Target, a GNAT-family acetyltransferase from Allokutzneria (possibly one domain of the protein): MGGVQNGVRLRYMTEAEYESFRRRAVADYAAFNVEAGNWDAEGAPERAAAEQEKLLPHGIATPGHHLFTARDGDTVVGTLWIAERGEGTGRFAYIYEIHVAESLRGKGYGEAIMRAAEGEADALGVDTIKLNVHAHNAAARSLYTKLGYGEATILMTKRLT

Starting nanobody: QVKLQESGGGLVQPGGSLRLSCASSVPTSTLHYMGWYRQAPGKQRELVAGIFASGSTNYADSVKGRFTISRDDAKNTVFLQMNSLTTEDTAVYYCNALLDTTTSARRYWGQGTQVTVSS

Predicted starting complex, target first:
């Protein structure tokens, strides 16, 4: 029963959908790291692609990784990349990416996908779901707080002059 | 619920061949993906070979040219032909399937079949 709520349903990505996801996710990951000050802009897309290849060497067939489109009826409204992490009683689900199509933002799809992701975590038999969120992403942080997420770790930075 | 039953494992000499079968309780034509994974003692489970609904296949580098995955929808079965086996291929082999329906998307595992390659 995973993923169906208020018309939002998760489907595994097709090969074509995975390729579109991969290109966008690589670009987003590169942009995220440049904005965070972790990477120089030069070479960032190539580095992001290499790191994603390490995480998903077999795409949707990669063990422990689950790659979905999120749909409202026949319309793809977003994607979800969720993975199993940890071992034994310390297993948890980790959201690598949640994406809502830009033209469809602000309509509740982010919440619907997050609730579907919690359903997937239940189906995986874990009681904990983790994610990272950019400090500047106030809308996502507000959504996660509304859904009962707490802060587990906070990375603090200071530029020395 | 999808049930997957592996068969065809056993003991074989190096250089030998085995053919694994994975029977599905639902039509294999309805499955998004079926694949073979293996786990040797003390190691993590790894992809061996998979086949998508499209018919596209993928293989781990370590088995390319030696193993062939195929699907027979009339029998609701996926096969793994394993040739030129070495002791490095010793593991429990698991069948995996991804099912998409209009109401759910789920991943299913078989219970595994032992393959042992030794003199």
């Amino acid at each position: 029963m995973g993923g169906v709520q208020n018309g939002v349903r998760l489907r595994y990505m097709t090969e074509a959908e995975y390729e579109s996801f991969r290109r966008r996710a690589v670009a987003d990951y590169a942009a995220f790291n440049v904005e965070a000050g972790n990477w120089d802009a030069e070479g960032a897309p190539e580095r992001a692609a290499a790191e994603q290849e390490k995480l998903l060497p077999h795409g949707i067939a990669t063990p422990g990784h689950h790659l979905f489109t999120a749909r409202d009826g026949d319309t793809v409204v977003g994607t979800l990349w969720i993975a199993e992490r940890g071992e034994g009683t310390g297993r948890f689900a980790y959201i690598y990416e949640i994406h809502v199509a830009e033209s469809l933002r602000g309509k509740g799809y982010g919440e619907a996908i997050m609730r579907a992701a919690e359903g997937e975590a239940d189906a995986l038999g874990v009681d904990t779901i983790k994610l990272n969120v950019h400090a500047h992403n106030a809308a996502a942080r507000s959504l996660y707080t509304k859904l009962g997420y707490g802060e587990a770790t906070i990375l603090m930075t200071k530029r020395l002059t | 619920q999808v049930k997957l039953q592996e068969s065809g494992g056993g003991l074989v000499q190096p250089g030998g061949s085995l053919r694994l079968s994975c029977a599905s309780s639902v039509p294999t034509s309805t499955l998004h993906y079926m694949g073979w994974y293996r786990q040797a003692p003390g190691k993590q489970r790894e992809l061996v070979a998979g086949i998508f609904a499209s018919g596209s296949t993928n293989y781990a580098d370590s088995v390319k040219g030696r193993f062939t995955i195929s699907r027979d929808d009339a029998k609701n079965t996926v096969f793994l032909q394993m040739n030129s086996l070495t002791t490095e291929d010793t593991a429990v082999y698991y069948c995996n399937a991804l099912l998409d329906t209009t109401t759910s998307a789920r991943r299913y595992w078989g219970q595994g079949t032992q393959v042992t390659v030794s003199s």

The site took in the target's R9–Y12 strand, the M13–T14 loop and E15 on the following helix, along with a loop carrying H58, I60, A61 and P63 and a strand carrying H66 and F68. The nanobody met it with all three CDRs and framework residues Y37 and L47. Numbering is sequential along each chain, so it differs from standard antibody schemes.

Every structure here was predicted, and every outcome came from scoring those models, with nothing measured. Each trial mutated one nanobody residue in the best design so far, called the parent.

Trial 1 was A105E in CDR3, where the alanine had rested against the target's Y12 and F68. The variant ranked far worse than the parent, and no reliable binding pose emerged. A long, charged side chain was probably hard to accommodate against those aromatic rings.

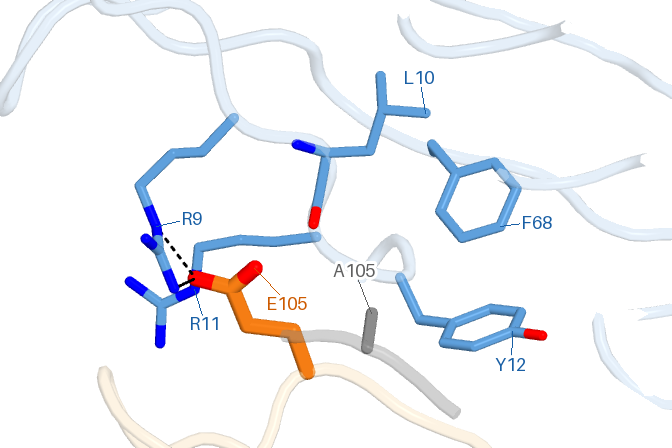
A105E near target R9–Y12 and F68, with the old side chain in gray, the new one in orange and target residues in blue. Each close-up shows one of several predicted models, with close polar atoms joined by dashes; the text follows the consensus of the predictions, so the two can differ.

Trial 2, Y33F, removed the hydroxyl from a CDR1 ring that lay against the target's A61. The modelled interface improved, and this became the parent. F33 kept the same contact. The hydroxyl had made no hydrogen bond to the target, so dropping it may have spared the cost of burying a polar group beside a methyl.

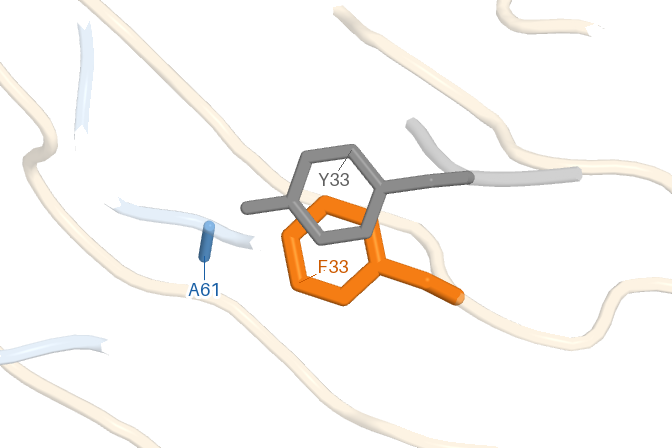
Y33F beside target A61.

In trial 3, S56W replaced a CDR2 serine that only grazed the target's E15 in this parent. It scored far below the parent and could not be placed on the target with confidence. The indole may have been too bulky for a spot so close to the glutamate.

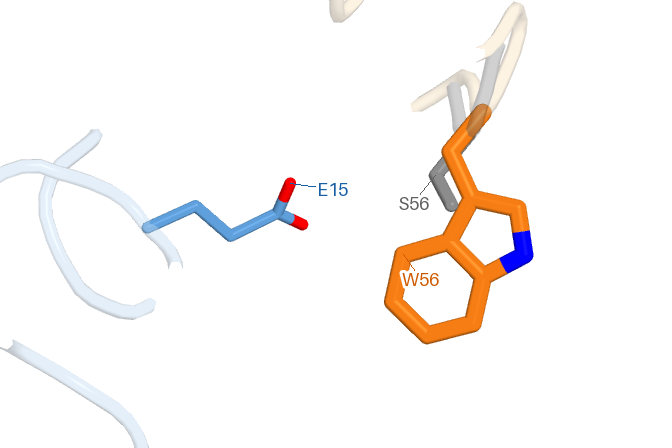
S56W laid onto the parent's pose, near target E15.

Trial 4 was N58I, at a CDR2 asparagine in marginal contact with the target's H58 (the matching numbers are a coincidence). The variant ranked better and took over as parent, now carrying Y33F and N58I. The isoleucine packed against the histidine, and the nanobody's A105 regained contact with target F68. A branched hydrocarbon likely covered the imidazole ring better than a polar amide had.

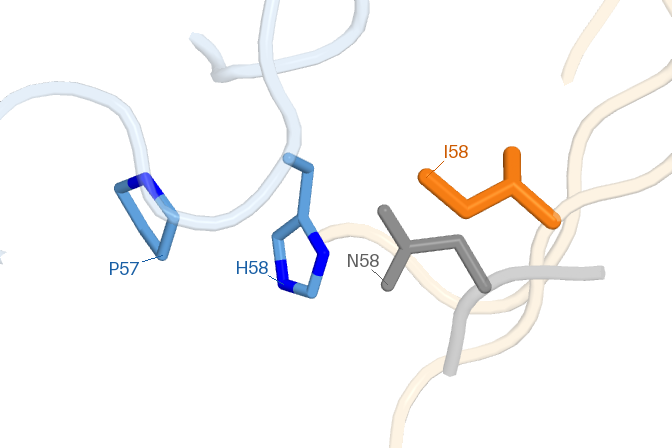
N58I with target P57 and H58.

Trial 5 made S54L in CDR2, whose serine had been hydrogen-bonded to the target's E15. The modelled interface deteriorated sharply. Leucine found no lasting contact, and the nanobody's H32 came off target Y12, although its R107 picked up a hydrogen bond to the target's I60 backbone. The simplest reading is that the carboxylate needed a donor, which leucine's side chain could not supply.

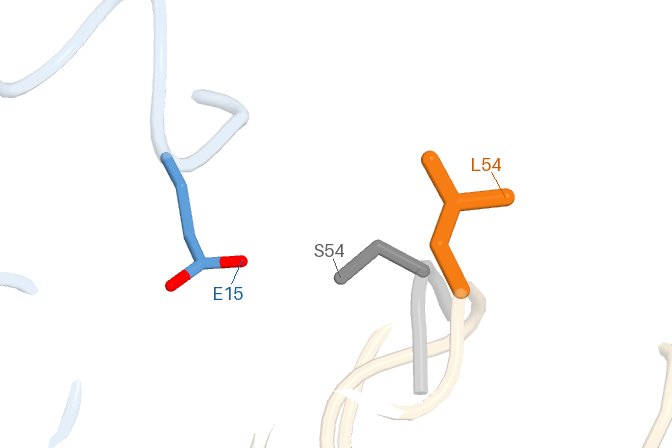
S54L near target E15.

Trial 6, T30S, trimmed a CDR1 threonine that had no consistent contact with the target. The ranking was essentially unchanged, and the parent stayed. Serine did not engage the target either, so the lost methyl presumably had little to do with the interface.

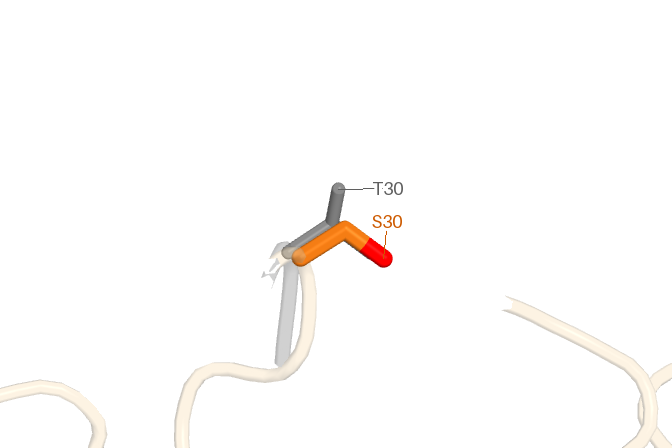
T30S, with no target residue close enough to draw.

In trial 7, T101D changed a CDR3 residue that brushed the target's R9. This one scored below the parent. The aspartate only skimmed target R11, forming no salt bridge. Neighbouring D100 lost its packing on R11 and its hydrogen bond to the Y12 backbone, and H32 lost its bond to the target's M13 backbone, while R107 gained the I60 bond. Adjacent carboxylates may have repelled each other and unsettled the loop.

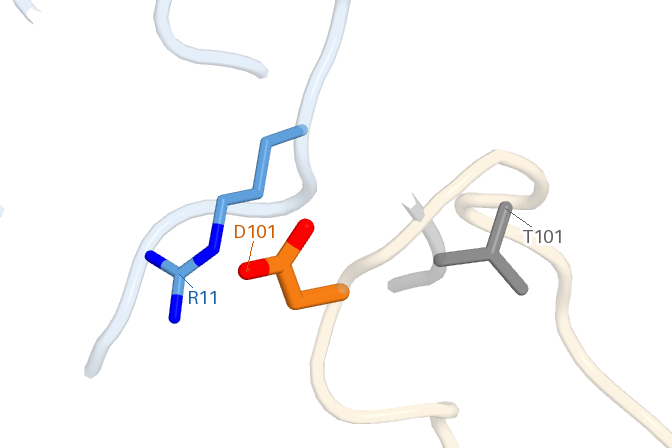
T101D near target R11.

Trial 8 was F52S, at a CDR2 ring packed against the target's E15 and I60. It was expected to be a much weaker binder, with no dependable pose. Serine probably left the nonpolar surface of I60 and the stem of E15 uncovered.

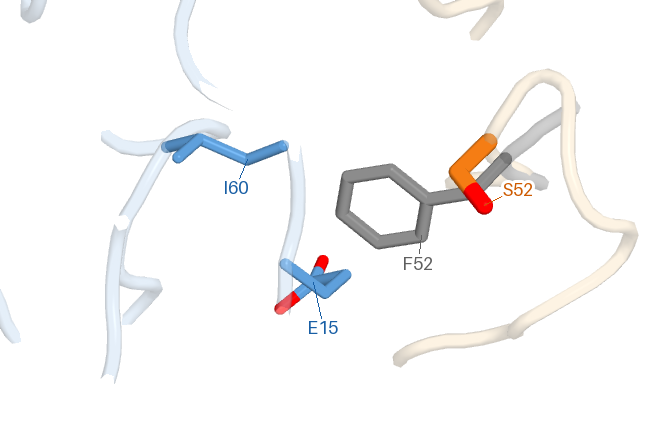
F52S with target E15 and I60.

Trial 9, F33D, put a carboxylate where the CDR1 phenyl ring had met the target's A61. The variant ranked far worse, and its placement on the target was uncertain. Aspartate likely both gave up the ring's packing and brought a charge against a nonpolar neighbour.

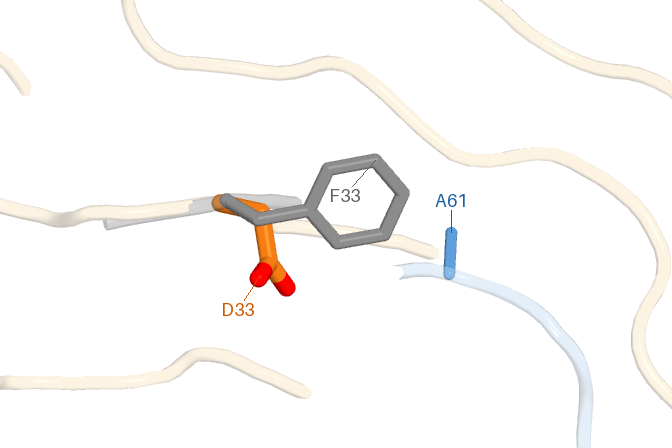
F33D near target A61.

Trial 10 tried A105W at the CDR3 alanine touching target Y12 and F68. The score fell far below the parent's. Tryptophan lay against the target's L10 and R11 instead. H32 lost its hold on Y12 and M13, and D100 lost its bond to the Y12 backbone, though R107 gained the I60 bond. Together with A105E, this suggested that the position had room only for something small.

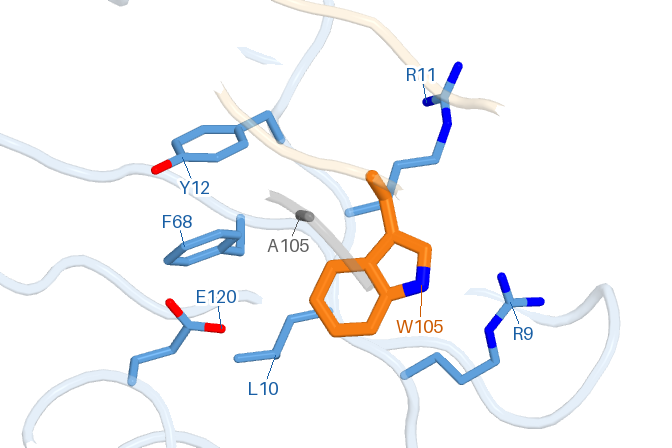
A105W among target R9–Y12, F68 and E120.

Trial 11 was L98P, at a CDR3 leucine that leaned on the target's Y12. The modelled interface deteriorated badly. Proline hardly reached the tyrosine. The nanobody's L99 moved onto target Y12 and I60, while H32 lost its contacts with Y12, M13 and T14. Proline's shorter reach and constrained backbone probably reshaped the loop at CDR1's expense.

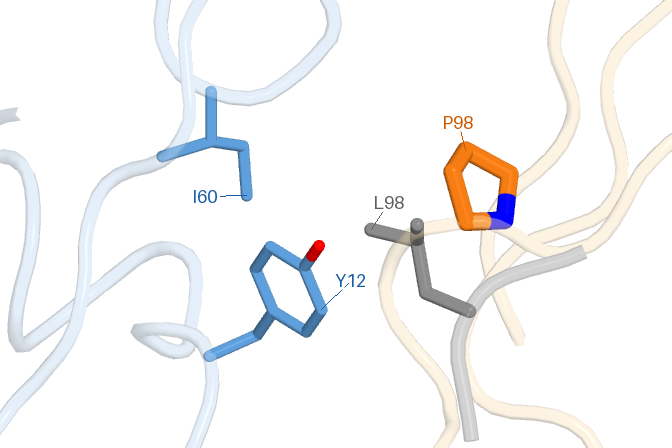
L98P with target Y12 and I60.

Trial 12, F33V, swapped the ring on target A61 for a small branched side chain. It ranked far worse and yielded no convincing pose. Since valine is nonpolar too, hydrophobicity alone did not seem sufficient. All the residues tried here fitted a need for an aromatic ring's size and shape.

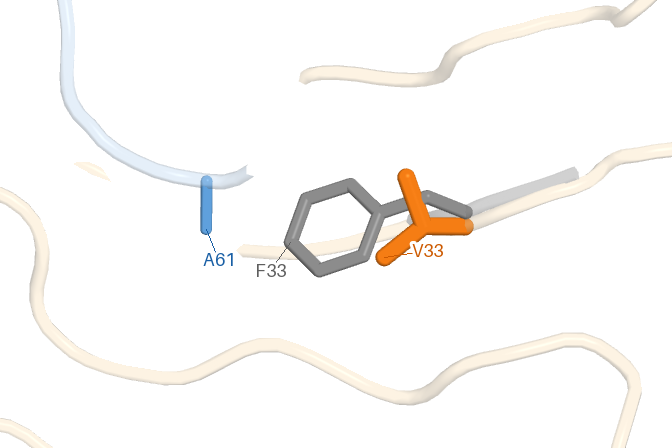
F33V laid onto the parent's pose, near target A61.

Trial 13 made D100T in CDR3. The aspartate had packed on the target's R11 and Y12, with a salt bridge to R11 and a hydrogen bond to the Y12 backbone. The variant was expected to bind much more weakly. Threonine kept only glancing contact with those residues. H32 let go of Y12 and M13, and A105 of F68, while R107 settled on target Y12 and the I60 backbone. The branched side chain probably lacked the geometry for the bond to Y12.

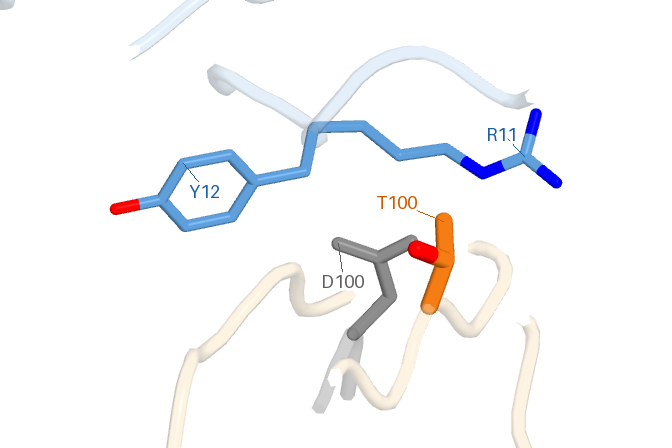
D100T with target R11 and Y12.

In trial 14, S56A removed a CDR2 hydroxyl that was hydrogen-bonded to target E15 in this parent. It scored below the parent. Alanine made no stable contact, and the pose shifted: S54 also lost E15, and H32 lost Y12 and M13. New contacts from Y37 to target A61 and from R107 to Y12 and I60 evidently did not compensate. The serines seemed to anchor E15 together, so position 56 likely needed to be both small and a donor.

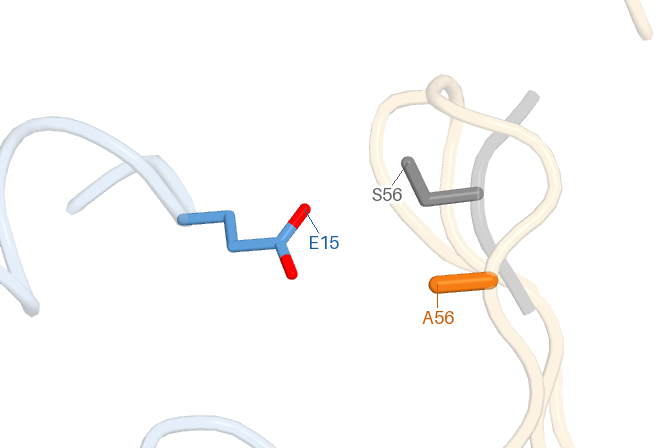
S56A near target E15.

Trial 15 was F52L, at the CDR2 ring on target E15 and I60. The variant ranked worse. Leucine still packed on both, but H32 lost Y12 and M13, and T102 lost its backbone hydrogen bond to target R9. Leucine apparently did part of the job that serine could not, while the full ring may have been needed to seat the other loops.

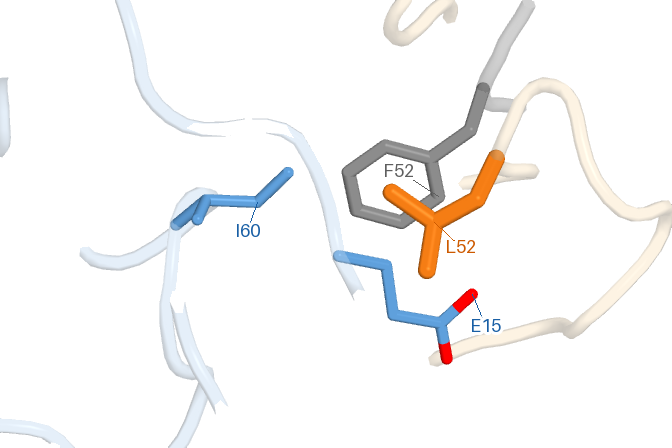
F52L with target E15 and I60.

Trial 16, D100W, replaced the CDR3 aspartate that engaged target R11 and Y12. It scored far below the parent, with no trustworthy pose. The indole was probably too large to fit against the strand and reproduce the hydrogen bond there.

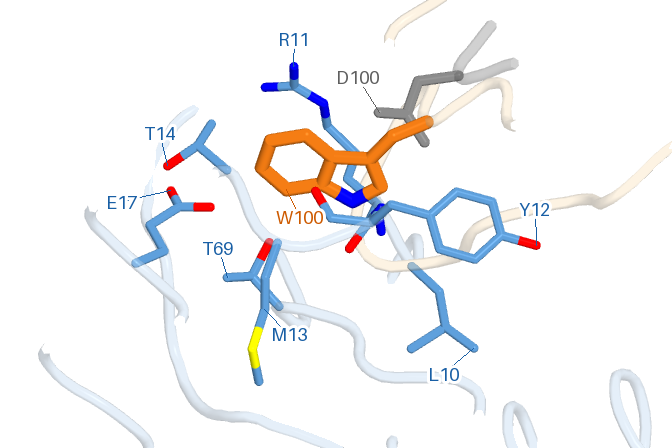
D100W laid onto the parent's pose, near target L10–T14, E17 and T69.

Trial 17, D100N, turned the same aspartate, with its R11 salt bridge and Y12 backbone bond, into an amide. The modelled interface improved greatly, and the mutation was kept. Asparagine gave up the salt bridge but retained the packing on R11 and Y12 and the bond to Y12, and the backbone of T101 gained a hydrogen bond to target R11. Shape and hydrogen bonding therefore seemed to matter more than charge. Unlike threonine or tryptophan, asparagine matches aspartate's outline, and it may have been cheaper to bury against the strand.

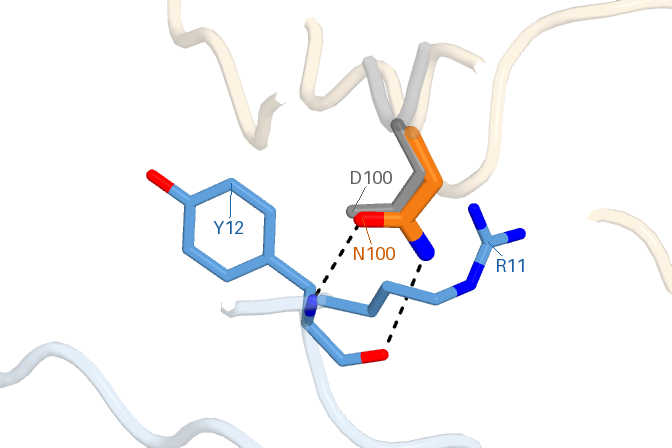
D100N with target R11 and Y12.

The best design carried Y33F, N58I and D100N. It ranked far better than the start, and its interface was predicted with confidence.

Final nanobody: QVKLQESGGGLVQPGGSLRLSCASSVPTSTLHFMGWYRQAPGKQRELVAGIFASGSTIYADSVKGRFTISRDDAKNTVFLQMNSLTTEDTAVYYCNALLNTTTSARRYWGQGTQVTVSS

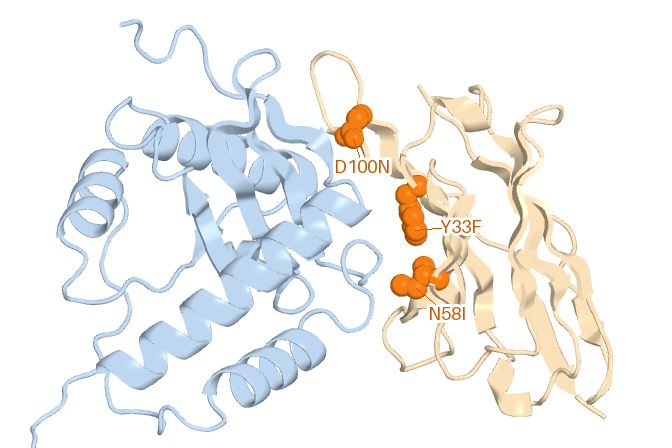
The final complex, with the target in pale blue, the nanobody in pale orange and the side chains that differ from the start as orange spheres.

Along the target's R9–Y12 strand, the predictions favored a compact, neutral amide at nanobody position 100, backbone hydrogen bonds from T101 and T102, leucine at 98 and a small residue at 105. Around target E15 they favored serine donors at 54 and 56, with phenylalanine at 52 also covering I60. On the target's H58–P63 loop they favored nonpolar packing, with phenylalanine at 33 on A61 and isoleucine at 58 on H58.

H32 was never mutated, but its contacts with target Y12 and M13 eroded in many lower-ranked variants, so they looked worth preserving. Y37, L47 and R107 also contributed contacts without being tested, with R107 ending up on target Y12, H66 and E120. The predictions disfavored bulk at 56, 100 or 105, added acids at 33, 101 or 105, proline at 98, threonine at 100, and losing either the rings at 33 and 52 or the hydroxyls facing E15.